# Shaping an antibody against an integrase DNA-binding domain

The binder covers a short helix, the loops flanking it, and nearby strands and loops of an integrase DNA-binding domain-containing protein from Pseudomonadota. This surface mixes hydrophobic side chains with positively charged ones. All structures and binding effects here are computed, not measured.

Target: MRMLNRLTAMQVARAKKPGFYCDGGGLYLQVTRTLAKSWLFRYMRRGVPRGMGLGPVHTVPLAEARIKAQEVRRMLLEGIDPLEAKIAKRQAERRERQKSLPFRDCANQ

Starting antibody Fv: VH: QVQLKESGPGLVAPSQSLSITCTVSGFLLTDSFDSWIRQPPGKGLEWLGVILYDDTKHYNSAFLSRLSISKDNSKSQVFLKMNSLQTDDTAIYYCVRLDEDSNLVWGAGTTVTVSS VL: DVLMTQTPLSLPVSLGDQASISCRSSQSLEGFDDLTYFEWYLQKPGQSPQLLIYKISERASGVPDRFSGSGSGTDFTLKINRVEAEDLGLYYCFQEFKNRFTFGGGTKLEIK

The two are predicted to dock like this:
């Protein structure tokens, strides 16, 4: 059984060595060479490893990253590819924004 | 360079509340934390608690019922409040934060004496 | 909660002696990533604590090479090869683990 919740919020705040740090259940903290910190969810699709960004640490705290990771794991159990769902959601939001814009000069005018 | 300055009441009567302000200046990490530590006279260092950048808090269980840590990011200030003071709460109180290299930086401390 | 037992509580020395301070953790630090923080601090009279050693054995900037840290698992040691007058004061081991800070009880390094 793989463990969940392996990181602490203070560990995340003090991390300064570039790399990937496992929280469990596919969730990783990524620290870049420029020391930027972000969340990555790793999974397999048809034998191919895939990665999905869940956002930067300064915007998405550890607790929120875990909630997002749980949602992604739930999608995988249901046979839904989370990357494809994310792309489809972006496309739907873009189309809806285009439909809700009347003919409009931004200056009203 | 991060600098920390504690400001507190100096003398407090037993059963009253303590409020200490830590003013933070210099380089500020957006994903840092702020911690409070005290040192009673002639004794060791005692951790009180921490507040993280997302306002999550963790307290030493010995102080959980009477300790509150908060912050005001717009003023670069961190606050310690402790209720129901007794004479054994006399100590130097330090605020501590991460510097740009993720090392702990300590303030100079502020002495609080609890006495009638 | 992790408990840190530091020995000795008082360490009288002559200048030039080697000094050794032990710190024992109630939980093992083995199996953690590079995110495990075990440190040694020196508090000189009238001052706030100053970092000497981080990540068990790494000297902080400006710390002389007569200071060395070692250890693994539950047992950690700070050694001072040739004690100088500026080394006198209170030494603390420190661990950051599970969103908590834990300090050892302190060791007073003093002249015989």

HC and LC mark the binder's heavy and light chains, each numbered sequentially; residues without either mark belong to the target. Each step is compared with the current lead, the best design so far.

## Step 1: HC L52W

HC Leu52, in CDR-H2, only grazes Ala9 and Met10 on the target helix. Does predicted binding rise with tryptophan here?

No, it falls. The variant has no reliable pose, so its contacts are unknown, but the double ring may be too bulky.

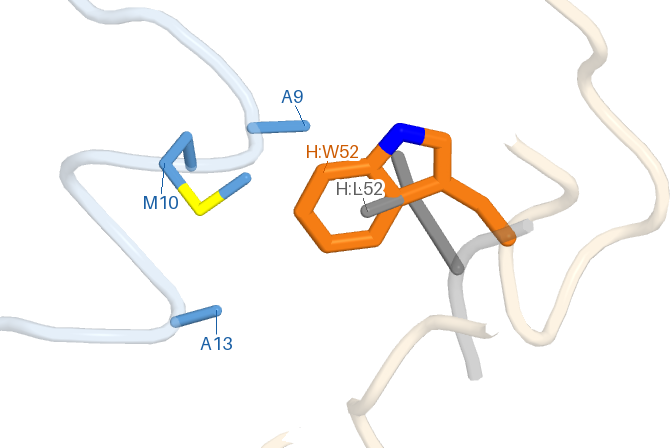
HC L52W beside Ala9, Met10 and Ala13, with the old side chain gray, the new one orange and target residues blue. Dashes in these pictures mark polar contacts in a single prediction; the text goes by what most predictions agree on, which may be fewer bonds.

## Step 2: HC L52K

Is there any binding benefit from replacing that same lightly touching leucine with lysine?

None: it is a large predicted liability, again without a trustworthy pose. A positive charge probably suits neither nonpolar Ala9 and Met10 nor the basic surface around them.

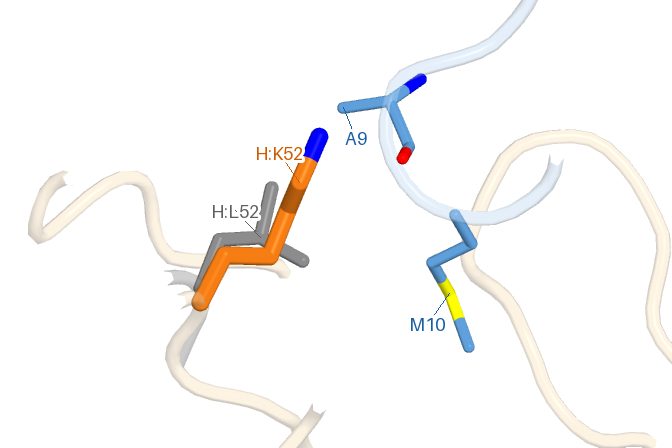
HC L52K near Ala9 and Met10, with the variant laid onto the earlier pose.

## Step 3: LC F32V/N99D

LC Phe32, in CDR-L1, makes no lasting target contact. LC Asn99, in CDR-L3, hydrogen-bonds to the backbone of Ala9 and Met10 and rests against Met10. How would valine and aspartate change engagement?

They strengthen predicted engagement, and both carry forward. LC Val32 meets Tyr21, while LC Asp99 keeps the backbone bonds and adds packing against Thr8 and Ala9. Aspartate often suits the exposed amides at the start of a helix, but either swap could account for the gain.

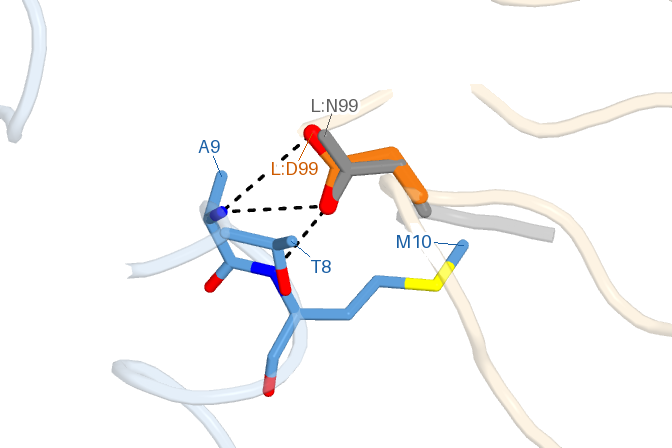
LC N99D with Thr8, Ala9 and Met10.

## Step 4: HC S102N/LC D99Y

HC Ser102, in CDR-H3, lies against Arg14 and forms a backbone hydrogen bond with it. LC Asp99 holds the start of the helix. Does binding rise with asparagine and tyrosine in their places?

No, predicted binding falls sharply, and no dependable pose emerges. Tyrosine probably cannot reproduce aspartate's close backbone bonds, though the HC swap may also contribute.

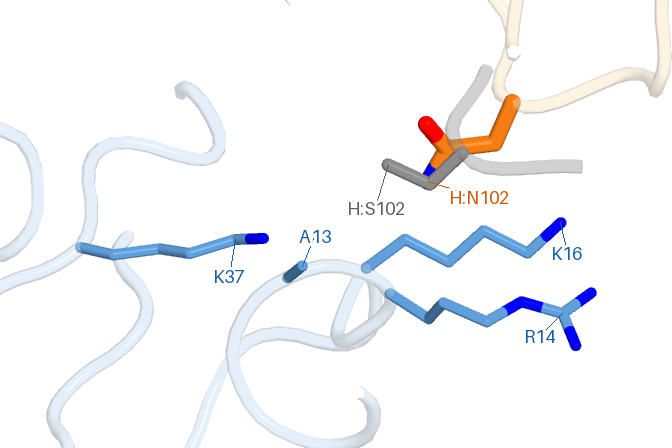
HC S102N near Ala13, Arg14, Lys16 and Lys37, with the variant laid onto the earlier pose.

## Step 5: HC V50I

HC Val50, in CDR-H2, presses against Met10. Is there any benefit from isoleucine's extra carbon?

None; the swap is a predicted liability. HC Ile50 scarcely reaches Met10, and packing is lost between LC Asp99 and Met10 and between LC Asp34 and Lys17. The added bulk may disturb the fit around the methionine.

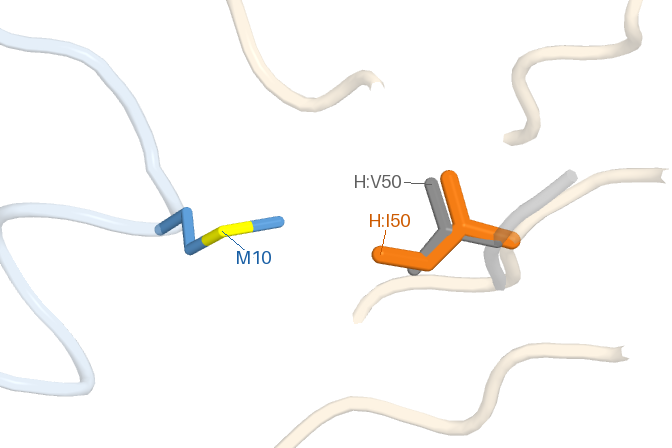
HC V50I beside Met10.

## Step 6: HC D54S/LC D99L

HC Asp54, in CDR-H2, touches Pro61 in a target loop, and LC Asp99 bonds to the backbone of Ala9 and Met10. How would serine and leucine change engagement?

They greatly weaken modelled engagement, leaving the pose uncertain. Leucine's side chain cannot hydrogen-bond, and both swaps remove negative charge facing a basic target. Their effects cannot be separated.

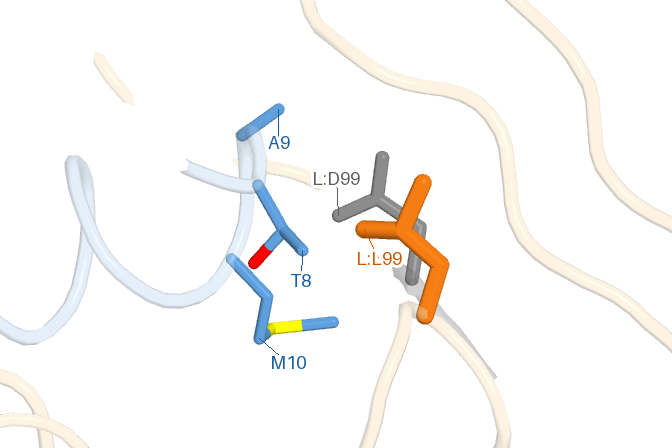
LC D99L with Thr8, Ala9 and Met10.

## Step 7: HC L104E/LC Y54V

HC Leu104, in CDR-H3, lies along Arg14, and framework residue LC Tyr54 lies against Lys16. Does binding rise with glutamate and valine?

No, it is predicted to drop steeply, with no convincing pose. Arginine and lysine have long hydrocarbon stems, and each may lose a useful packing partner here. Either swap could be responsible.

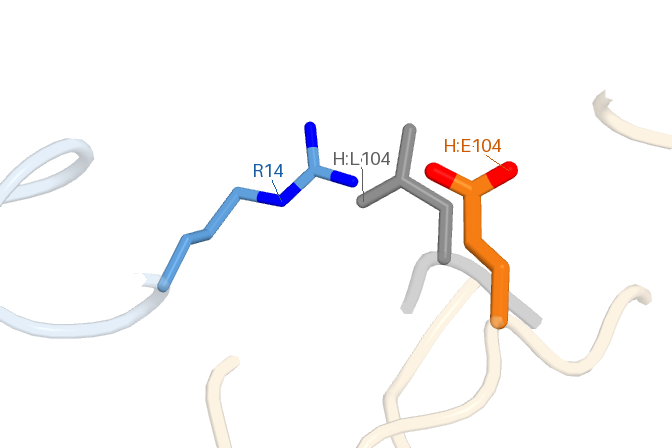
HC L104E near Arg14, with the variant laid onto the earlier pose.

## Step 8: HC D101N/S102V

In CDR-H3, HC Asp101 makes a backbone hydrogen bond with Lys16, and HC Ser102 makes one with Arg14, which it also leans on. Any binding benefit from asparagine and valine?

The prediction shows no real benefit or harm, so the current lead stays. HC Val102 packs against Arg14 and Lys16, but HC Asn101 only brushes Lys16 and Leu35. Both backbone bonds disappear, as does the salt bridge from HC Asp31 to Lys37. New packing may offset these losses.

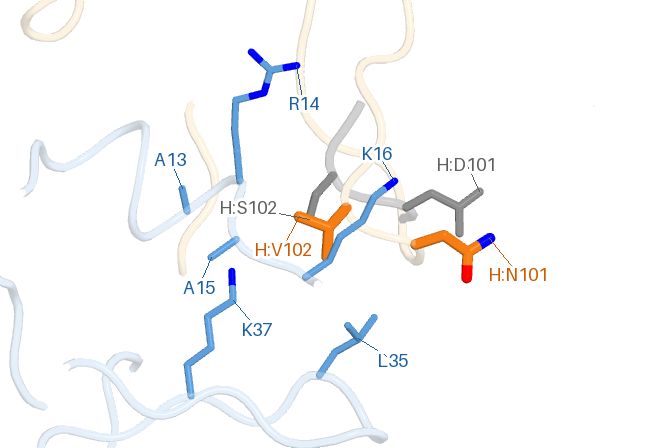
HC D101N/S102V among Ala13, Arg14, Ala15, Lys16, Leu35 and Lys37.

## Step 9: LC E39N

LC Glu39, in CDR-L1, forms a salt bridge with Arg14. How would neutral asparagine change engagement?

It weakens predicted engagement. LC Asn39 has no stable target contact, and the pose shifts. HC Glu100 pairs with Lys16, and Arg14 gains other hydrogen bonds. However, HC Phe33 leaves Arg14, HC Val50 leaves Met10, and HC Asp31 loses its bridge to Lys37. The glutamate seems to hold the binder in register.

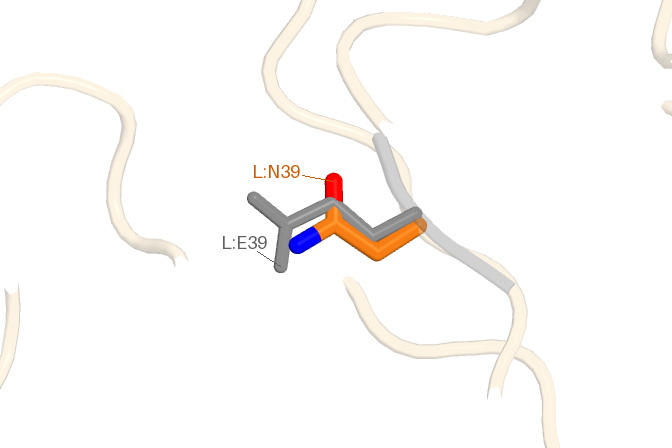
LC E39N, with the old binder laid onto the new pose and no target residue close enough to draw.

## Step 10: HC L98I

HC Leu98, in CDR-H3, sits against Ala13 and Arg14. Does binding rise with its isomer, isoleucine?

No, computed binding falls. HC Ile98 touches the same residues and HC Leu52 gains packing on Ala9, while HC Tyr53 loses its hydrogen bond to the Val57 backbone. The local contacts do not explain the result, though the different branching may nudge neighbouring loops.

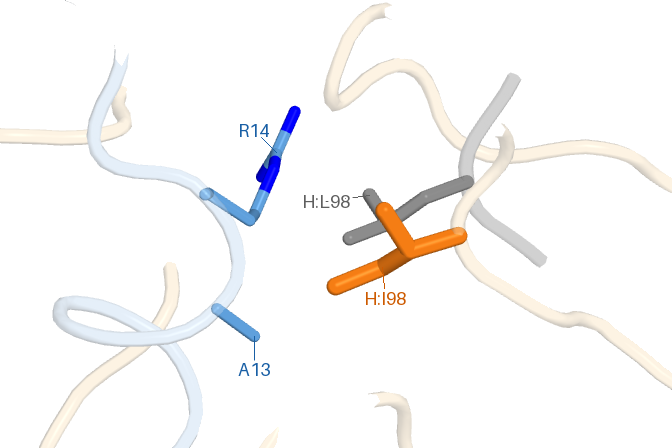
HC L98I with Ala13 and Arg14.

## Step 11: HC S102E

HC Ser102 contacts Arg14 through packing and a backbone bond. Any benefit from glutamate, with Lys16 and Lys37 also nearby?

None: the predicted penalty is large, and the binder finds no reliable pose. Nearby positive charges do not guarantee a salt bridge, and the carboxylate may instead end up against their hydrocarbon stems.

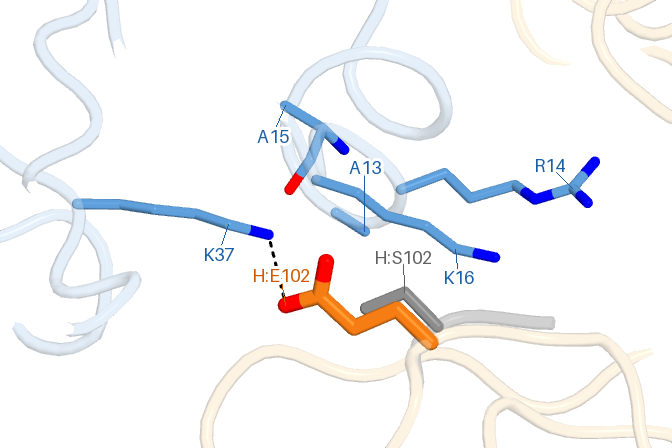
HC S102E among Ala13, Arg14, Ala15, Lys16 and Lys37.

## Step 12: HC S102I

How would engagement change if that same serine against Arg14 became isoleucine?

Predicted engagement strengthens, and the swap joins the current lead. HC Ile102 gives up the backbone bond but packs against Arg14, Lys16 and Leu35. HC Asp31 trades its Lys37 bridge for contact with His58, and LC Asp34 loses packing on Lys17. The site appears to favor hydrophobic bulk, consistent with valine being tolerated and glutamate faring poorly.

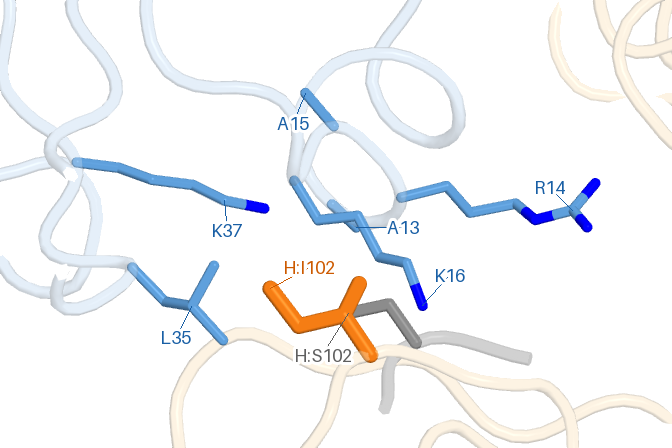
HC S102I among Ala13, Arg14, Ala15, Lys16, Leu35 and Lys37.

## Step 13: HC L52F

HC Leu52 still makes only glancing contact with Ala9 and Met10. Does binding rise with phenylalanine?

Yes, predicted binding rises, and the swap is kept. HC Phe52 packs against both residues, LC Asp99 gains a hydrogen bond to Thr8, and LC Asp34 regains its packing on Lys17. A single nonpolar ring plausibly fills the gap without tryptophan's bulk or lysine's charge, although those were tried in an earlier design.

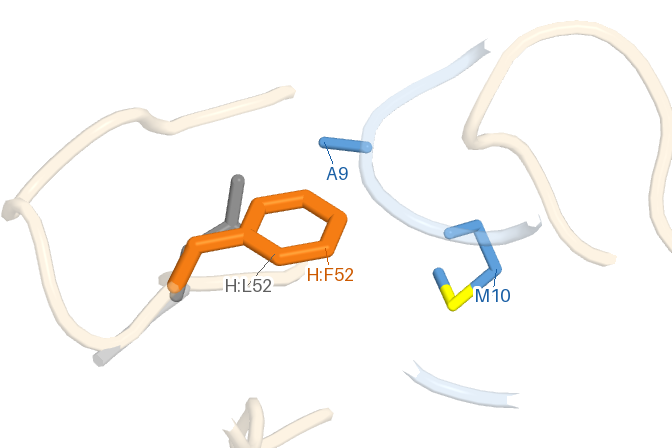
HC L52F beside Ala9 and Met10.

## Step 14: LC E39A

LC Glu39 remains paired with Arg14. Any binding benefit from trimming it to alanine?

None; it is a severe predicted liability. LC Ala39 makes no lasting contact, and the binder shifts. HC Glu100 picks up Arg14 and Lys16, but HC Phe33 loses Arg14, HC Asp31 loses His58, and HC Tyr53 loses its bond to Val57. As with asparagine, removing the charge appears to unseat the interface.

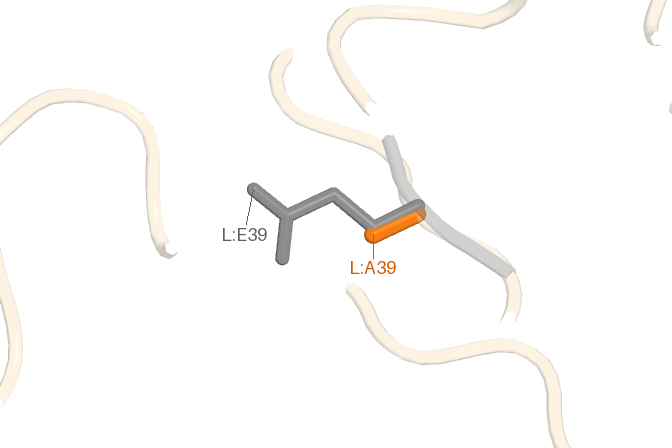
LC E39A, with the old binder laid onto the new pose and no target residue near enough to draw.

## Step 15: LC F101Y

LC Phe101, in CDR-L3, rests on Met10. How would tyrosine's added hydroxyl change engagement?

It weakens modelled engagement. The ring still meets Met10 and LC Glu96 gains contact with Thr8, but LC Asp99 loses its hydrogen bond to Thr8. The hydroxyl may fit poorly in this largely nonpolar spot.

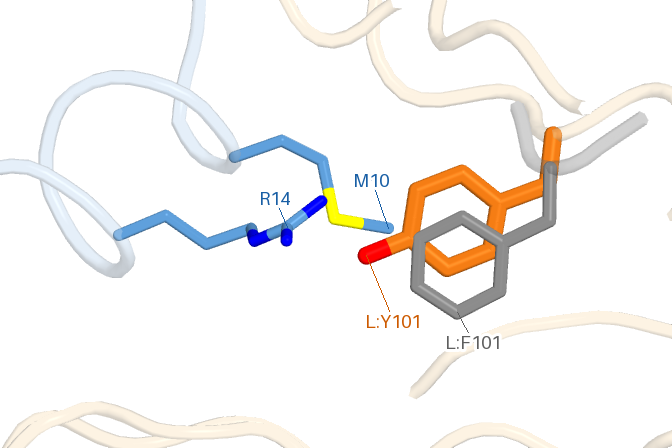
LC F101Y with Met10 and Arg14.

## What this target wants from a binder

The best design carries HC L52F/S102I and LC F32V/N99D. It is predicted to bind far better than the start, with moderate confidence in the modelled interface.

Final design: VH: QVQLKESGPGLVAPSQSLSITCTVSGFLLTDSFDSWIRQPPGKGLEWLGVIFYDDTKHYNSAFLSRLSISKDNSKSQVFLKMNSLQTDDTAIYYCVRLDEDINLVWGAGTTVTVSS VL: DVLMTQTPLSLPVSLGDQASISCRSSQSLEGVDDLTYFEWYLQKPGQSPQLLIYKISERASGVPDRFSGSGSGTDFTLKINRVEAEDLGLYYCFQEFKDRFTFGGGTKLEIK

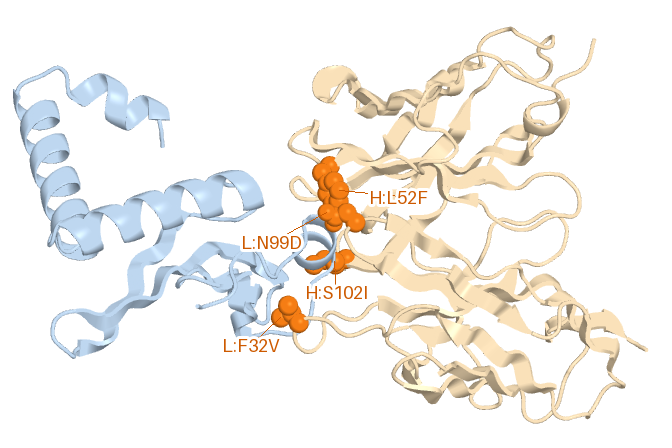
The final complex, with the target pale blue, the binder pale orange and side chains that differ from the start as orange spheres.

The predictions center on Met10 and Arg14. Around Ala9 and Met10, they favor closely fitted nonpolar side chains: HC Phe52 and LC Phe101, with valine preferred to isoleucine at HC position 50. At Arg14, they favor LC Glu39 for the charge and hydrophobic neighbours for the stem, including HC Leu98 and HC Ile102, which also reaches Lys16 and Leu35. HC Phe33 and HC Leu104 add to that packing. LC Asp99 at the start of the helix and LC Val32 against Tyr21 are favored as a pair.

The predictions disfavor neutralizing LC Glu39, putting lysine or tryptophan at HC position 52, and adding a hydroxyl to LC Phe101. Replacing LC Asp99 with a large side chain also looks risky, though it was tried only alongside other swaps. Finally, they warn against adding acids simply because the target is basic: HC position 102 sits among positive charges, yet does best with isoleucine.